Mutating a minibinder against the ribonuclease P protein component

The target is the ribonuclease P protein component from Bacteroidota, or possibly one domain of it.

Target sequence: MAVAMQTFRKNERLCSATEIDRLFREGKTLFRHPLKLIWLPAAWEGPPVVKVIISVPKRNFRHAVSRNRIRRMIRECYRKNKWILSEGLGDQKCTLGLVFSGKEIPQYIKLEPIIIQLFRRLIQEHEKAAG

Starting binder: RKMRFSERRYNIDDENLEEKVEMAYLMINVLKEAATDDDDDAEDNYSVELSEDEDADDEDGLPYRVRVRNKYFDYNFRLSNKKAAELLLKEATQ

A model of the two together, with the target as the first chain:
């Protein structure tokens, strides 16, 4: 059931260097401050529709505590809203990168609409390529 | 053999140079986070080295090398522009 699947499991994590390399070389980029989204259609056996990595580069946040706080916030936004991707992609799988590009720790209430907008744009781009 | 990435090459020529350096930096950060768990930021034998291939044929026009490696990955970024290579070294070292 879609609501019951607001989890974030280990197999949903993008951790393969080969897949990360391809994501950055071949992926499409979408941006809406303070998030950059990179995505690439992919194929694999098994249940996750999306493999995702969430990144907060050190350049603007030297302290690990701050980076971890931002990562958890983005992860929560992803968990609650990944159904948009599951429904819109159908049988198509993808790798996904969510990179925080802001200089300040965001408020959750402002961040969530941004990730929703990015997910909907991803689906629009996917539907154009399929057409 | 141990589970390690093969050494990889990533070319950055003068076309869209600023964007390519930014994407290389972002990829390095993602690789570090993937290698150490997405909530972990620990350093594992991480090094960044800049070199210039003075004896190589200038055939591909990428004489500058920024090698970024740790226990889990080993990337050779080859660049056409010295200032861009120095910027990548600076960003990746921090």
């Amino acid at each position: 059931m879609a609501v019951a699947m607001q989890t974030f499991r280990k197999n949903e994590r993008l951790c393969s260097a080969t897949e990360i390399d391809r994501l950055f070389r071949e992926g499409k980029t979408l941006f809406r401050h303070p998030l950059k989204l990179i995505w690439l259609p992919a194929a694999w056996e098994g249940p996750p529709v999306v493999k995702v990595i969430i990144s907060v580069p050190k350049r603007n946040f030297r302290h690990a505590v701050s980076r971890n706080r931002i990562r958890r916030m983005i992860r929560e936004c992803y968990r609650k809203n990944k159904w948009i991707l599951s429904e819109g992609l159908g049988d198509q799988k993808c790798t996904l990168g969510l990179v925080f590009s802001g200089k300040e720790i965001p408020q959750y209430i402002k961040l969530e609409p941004i990730i929703i907008q990015l997910f909907r744009r991803l689906i629009q781009e996917h539907e154009k390529a399929a057409g | 053999r141990k589970m390690r990435f093969s050494e990889r090459r990533y070319n950055i020529d003068d076309e869209n140079l600023e964007e390519k350096v930014e994407m290389a930096y972002l990829m390095i950060n993602v690789l570090k986070e993937a290698a150490t768990d997405d909530d972990d930021d620990a350093e594992d034998n991480y090094s960044v080295e800049l070199s210039e291939d003075e004896d190589a044929d200038d055939e591909d026009g990428l004489p500058y090398r920024v090698r970024v490696r740790n226990k889990y990955f080993d990337y050779n970024f080859r660049l056409s522009n010295k200032k861009a290579a120095e910027l990548l070294l600076k960003e990746a070292t921090q």

Every structure here is modeled, so read each effect on binding as a prediction, not a measurement.

1. Q: What does Y25H+A34Y, in the binder's first helix, do? A: Predicted affinity is far lower than for the parent sequence, here the starting binder. H25 still touches target R59 but loses tyrosine's hydrogen bond to that backbone and its packing on target P57. Y34 gains contacts at target C15 and I20, while binder N29 and E33 lose hydrogen bonds to the target backbone. Either mutation could be responsible, and neither is kept.

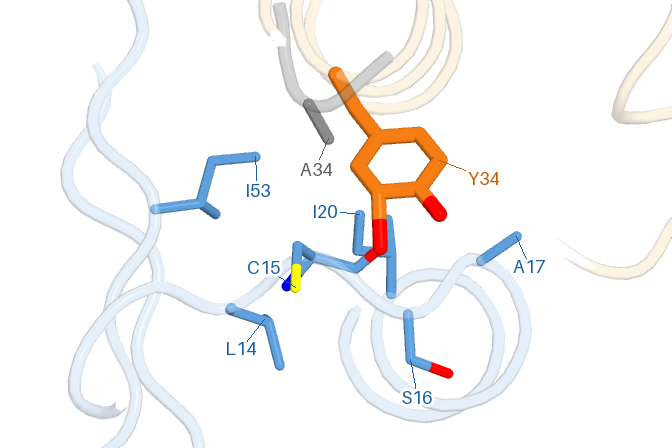
A34Y near target C15 and I20, with the old side chain gray, the new one orange and target residues blue. The close-ups each come from a single predicted structure, whose polar contacts are dashed; the text follows the consensus of the predictions, so the two can differ.

2. Q: How about L26G+D41L, in the first helix and a loop? A: The calculation strongly disfavors it. Binder L26 lies against target F24, K36 and V99, whereas D41 has no steady partner. The mutant cannot be placed reliably, but glycine plausibly costs both packing and helix stability.

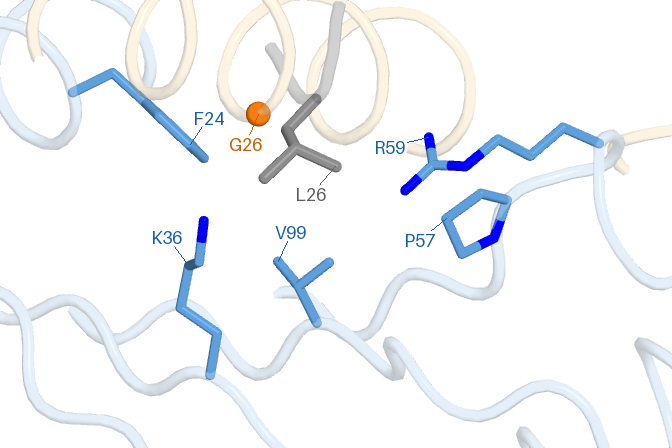
L26G beside target F24, K36 and V99.

3. Q: What if each helix gains an aromatic ring, with V30F+E91Y? A: This mutant is predicted to bind more weakly. F30 leaves target I20 and reaches target S55 and G97 through V99, while Y91 rests on target R59. Binder E33 loses its hydrogen bonds to target S55 and V56, suggesting that the larger residue 30 crowds its polar neighbor.

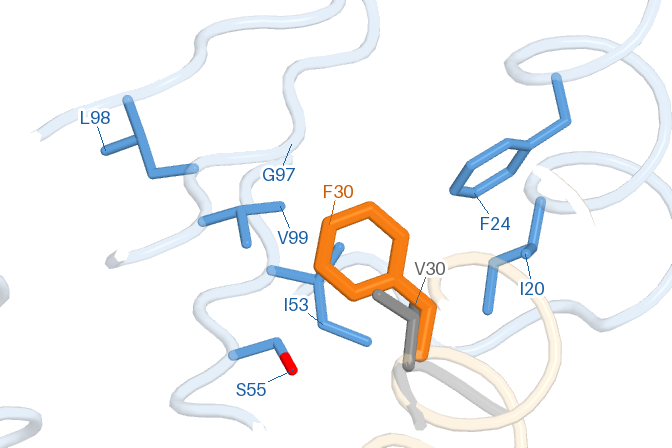
V30F among target I20, F24, I53, S55 and V99.

4. Q: Where does E22D+L26I+M27H, all in the first helix, land? A: It scores below the parent sequence. All three positions keep their partners, and D22 adds a salt bridge to target K36. Binder R8 and Y75 lose hydrogen bonds to target T18 and D21, but the contacts at the mutated sites do not explain the drop.

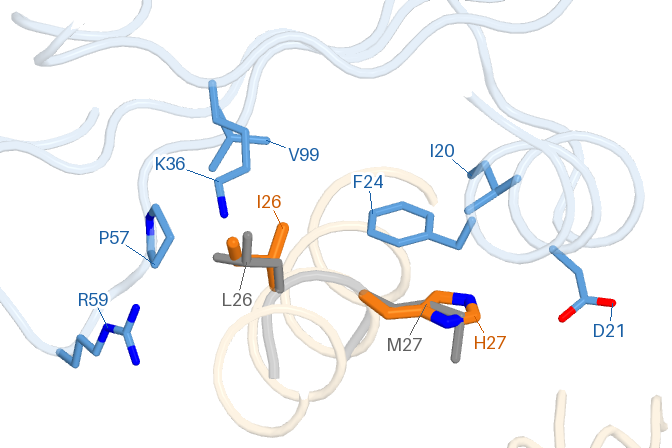
L26I+M27H with target D21, F24, K36 and V99.

5. Q: What follows from R9Y+Y25E+L31I, in the first strand and first helix? A: Predicted affinity is much lower. In the parent sequence, R9 hydrogen-bonds through its backbone to target R25, Y25 lies on target P57 and R59, and L31 covers target A17 and I20. With no dependable model of the mutant complex, we cannot say which contacts survive.

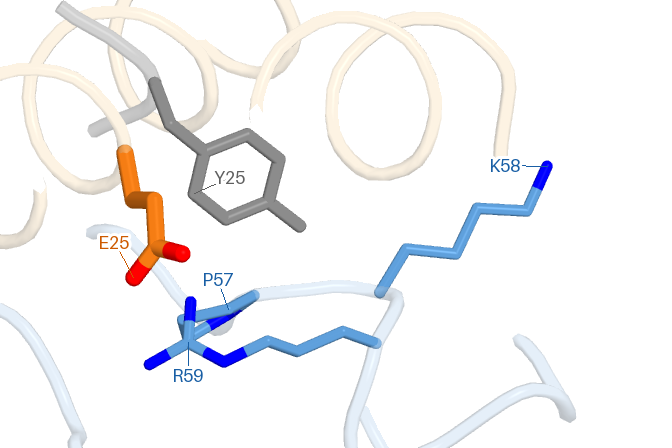
Y25E beside target P57, K58 and R59.

6. Q: And the helix neighbors Y25E+L26A? A: The pair is heavily disfavored by the calculation. E25 keeps target P57 and bonds to the backbone of target K58, but lets go of R59. The short A26 no longer reaches target K36. A negative charge beside this basic loop apparently cannot make up for the packing lost at both positions.

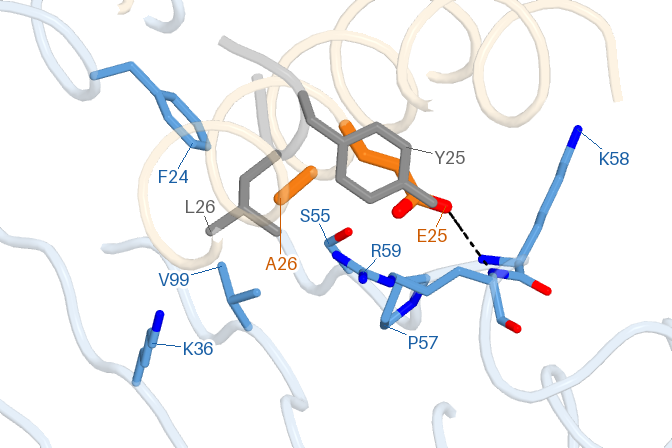
Y25E+L26A with target F24, K36, P57, K58 and R59.

7. Q: What would you expect of M27K+Q94L, in the first helix and at the C-terminus? A: Predicted affinity is about the same, and the parent sequence stays. K27 retains target F24 and adds a salt bridge to target D21, while L94 meets target R59. Binder R8, R9 and Y75 lose hydrogen bonds, which may cancel those gains.

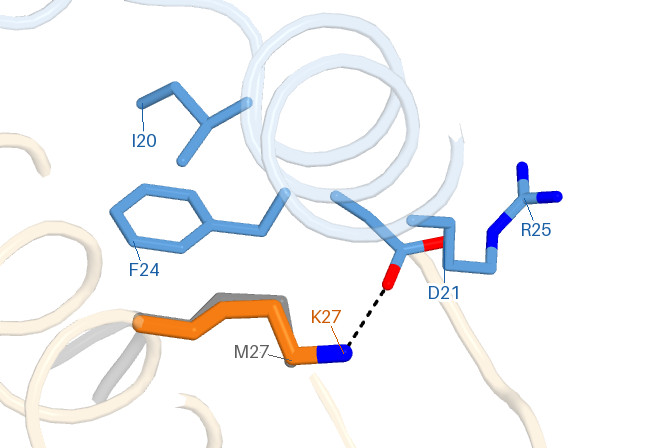
M27K near target D21 and F24.

8. Q: How does the first helix respond to Y25G+L26V? A: The mutant scores far below the parent sequence. G25 gives up target P57 and R59, and V26 holds target F24 and V99 but misses K36. Both residues are also poorer helix formers than those they replace, which may compound the loss.

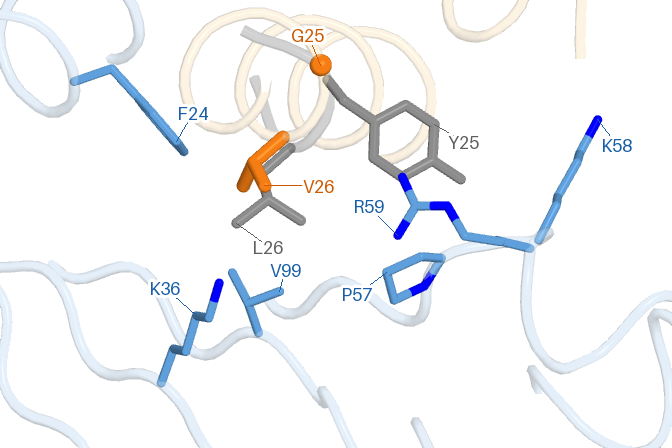
Y25G+L26V with target F24, K36, P57, R59 and V99.

9. Q: What about R4K+M27H+D37E, spanning two loops and the first helix? A: It is predicted to bind more tightly and becomes the parent sequence. H27 keeps target F24 and also lies against D21. The longer E37 preserves the salt bridge to target R13 and adds packing there, while position 4 still has no steady partner. The added packing may explain the gain, but no mutation is isolated, and M27H also appears in the disfavored mutant 4.

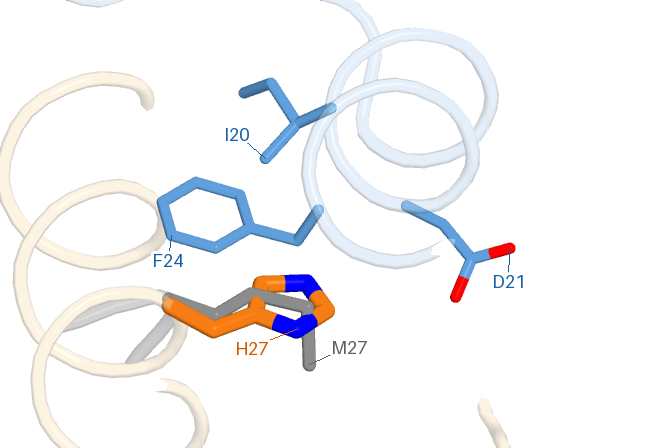
M27H beside target I20, D21 and F24.

10. Q: How does Y10F+L31V+E43M, in the first strand, first helix and a loop, compare? A: Its predicted affinity is lower than that of the new parent sequence. Lacking the hydroxyl, F10 loses the hydrogen bond to target D21, along with packing on D21 and R25. The smaller V31 keeps target I20 but not A17. Binder position 43 has no steady contact either way, so the other two are likelier causes.

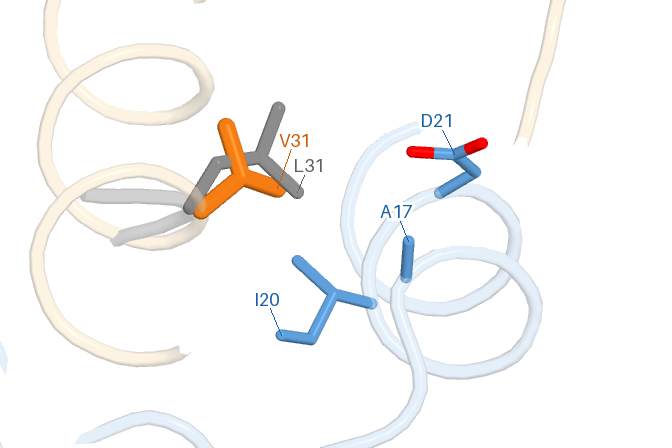
L31V near target A17 and I20.

11. Q: What happens with L31V+E33W+E37K, in the first helix and the following loop? A: The calculation disfavors it. W33 finds target I53, I54 and R71, but forfeits glutamate's salt bridge to R71 and hydrogen bonds to S55 and V56. V31 disengages, and K37 loses the salt bridge to target R13. Removing acids probably suits this arginine-rich surface poorly, even though binder E43 and D44 form new salt bridges.

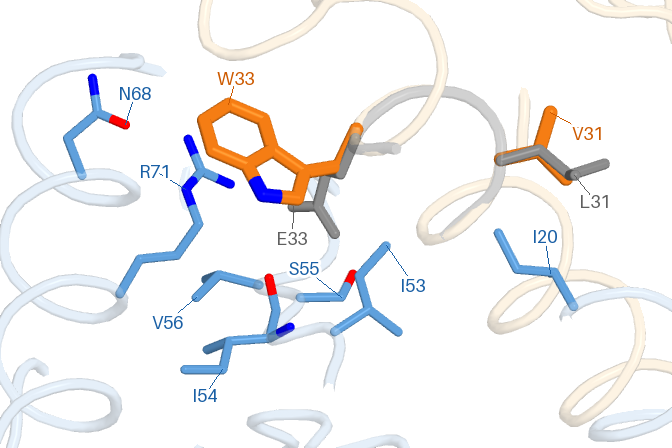
L31V+E33W with target I20, I53, S55 and R71.

12. Q: And R8N+E33L+E37Y, in the first strand, first helix and that same loop? A: This mutant is predicted to bind far more weakly. N8 hydrogen-bonds to target D21 and R25 in place of T18. L33 touches target I53 and S55, and Y37 touches target R13 and C15, but neither keeps its polar bonds. Packing seems a poor substitute for charge pairing here.

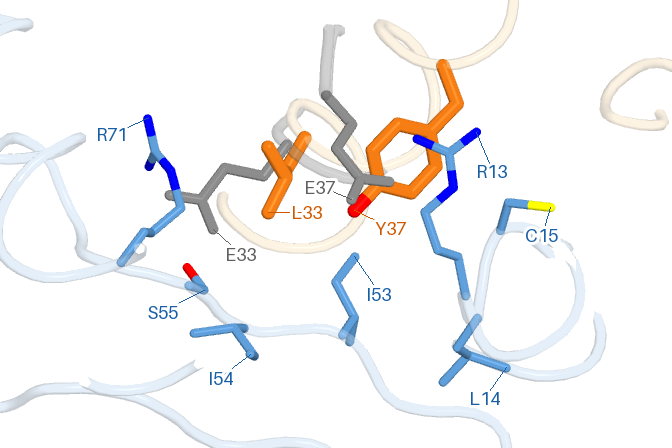
E33L+E37Y with target R13, C15, I53, S55 and R71.

13. Q: Where does R1Y+S6N+E22D, at the N-terminus and in the first strand and helix, stand? A: It scores below the parent sequence. Y1 removes a positive charge near target K10, and N6 only grazes the target. D22 again bridges target K36 and R59, but binder M3 loses target A17 and binder L26 loses target F24. That lost packing may outweigh the extra salt bridge.

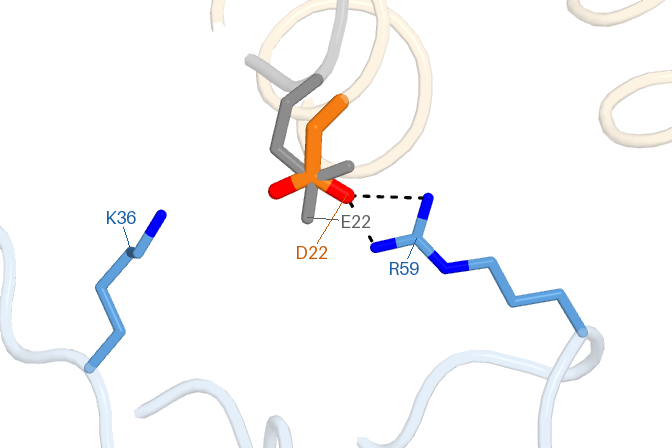
E22D with target K36 and R59.

14. Q: What does M3L+S6H+Y25W do in the N-terminal loop, first strand and first helix? A: Predicted affinity is far lower. H6 picks up target A17 as L3 releases it. W25 still lies on target P57 and R59, but the hydrogen bond to the R59 backbone is gone. An aromatic ring alone may therefore be insufficient, though the other mutations could contribute.

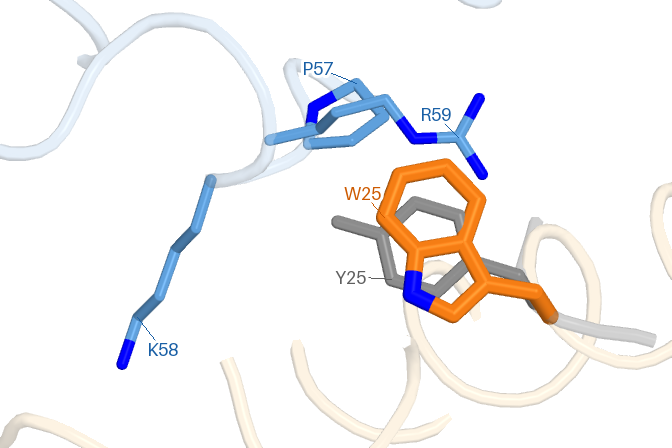
Y25W beside target P57, K58 and R59.

15. Q: How about E22R+Y75W, in the first helix and fourth strand? A: It is strongly disfavored by the calculation. R22 loses the salt bridge to target R59, and W75 finds no steady partner where tyrosine only brushed target A17. Reversing the charge near target K36 and R59 is the likelier cause.

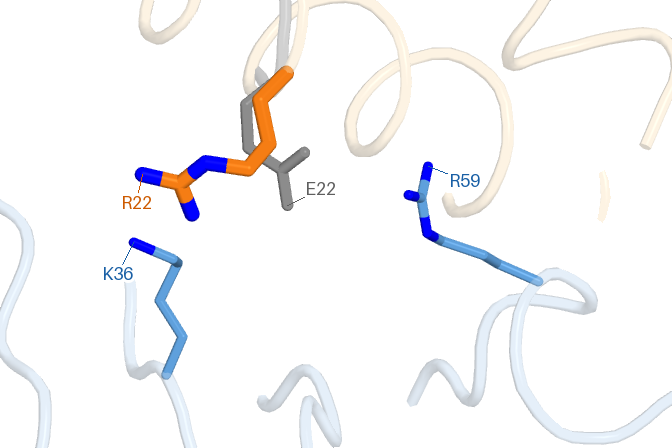
E22R near target K36 and R59.

16. Q: What comes of R1Q+M3F, both in the N-terminal loop? A: Predicted affinity is higher, and this mutant becomes the parent sequence. Q1 removes the like charge beside target K10, while F3 extends methionine's packing on target A17 to C15. Binder H27 gains a hydrogen bond to target D21, and binder D38 a salt bridge to target R75. Less repulsion and broader packing may both help.

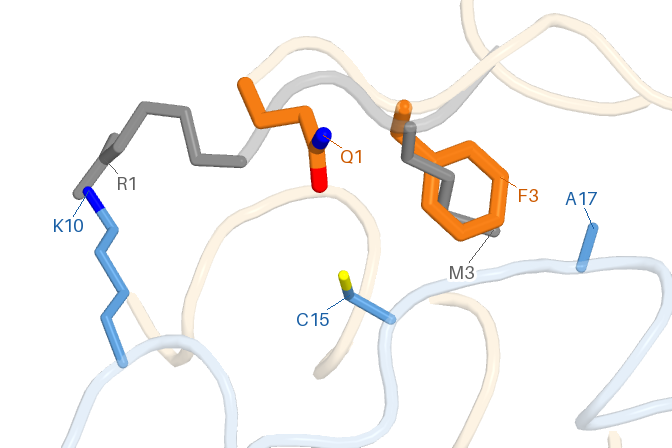
R1Q+M3F with target K10, C15 and A17.

17. Q: What is the effect of Y10F+E33L+A34S, in the first strand and first helix? A: The mutant scores far below the parent sequence. F10 trades its hydrogen bond to target D21 for packing, and position 34 remains only lightly in contact. L33 keeps touching target S55 but loses the polar bonds to target R13, S55, V56 and R71, probably the main cost.

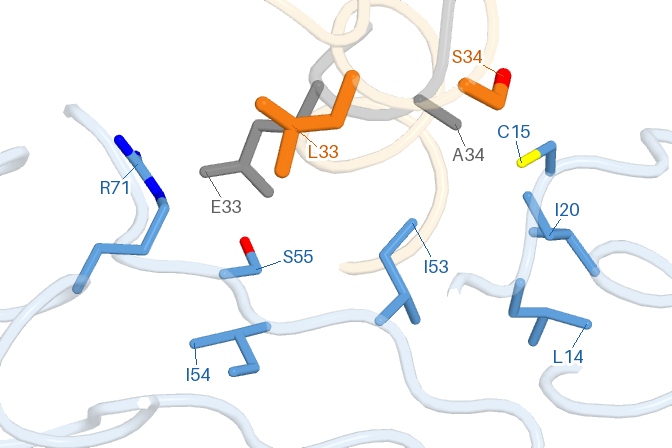
E33L+A34S among target C15, I20, S55 and R71.

The best design by prediction is mutant 16, which carries R1Q+M3F+R4K+M27H+D37E relative to the start.

Final binder: QKFKFSERRYNIDDENLEEKVEMAYLHINVLKEAATEDDDDAEDNYSVELSEDEDADDEDGLPYRVRVRNKYFDYNFRLSNKKAAELLLKEATQ

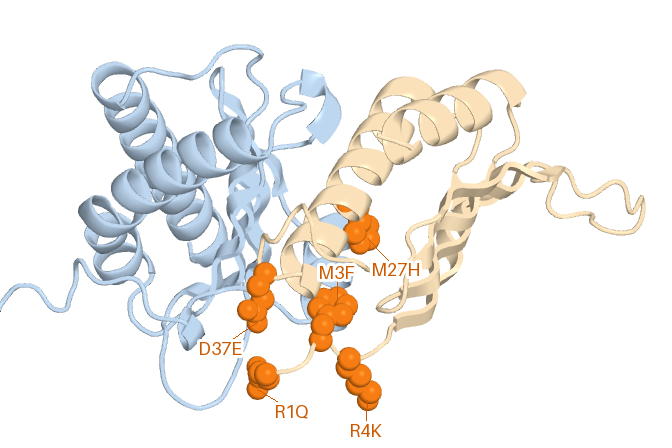
The whole final complex, with the target pale blue, the binder pale orange and side chains that differ from the start as orange spheres.

What does this target want from a binder? The predictions favor a helix with a hydrophobic face of moderate bulk. Binder M23, L26, V30 and L31 together cover target A17, I20, F24, I53 and V99. Mutants that shrink binder position 26 or 31, put isoleucine at either, or enlarge position 30 are all disfavored. Position 27, between target F24 and D21, can accommodate histidine or lysine.

Around that face, the calculations prefer specific polar partners. Binder Y25 both packs on the target's P57 to R59 loop and hydrogen-bonds to its backbone, and every mutant replacing it scores far lower. Binder E33 ties together target S55, V56 and R71, and hydrophobic replacements are disfavored. Glutamate is also preferred at binder position 22, facing target R59, while the acidic loop holding binder E37, D38 and D40 complements target R13, R67, R71 and R75.

At the edge, the favored binder has an uncharged side chain at position 1, phenylalanine at 3 against target C15 and A17, and tyrosine at 10 bonding to target D21. Because every mutant combines mutations, these preferences are inferences. Taken together, the predictions argue against thinning the helix's hydrophobic face, trading its polar bonds for bulk, or adding positive charge opposite the target's arginines and lysines.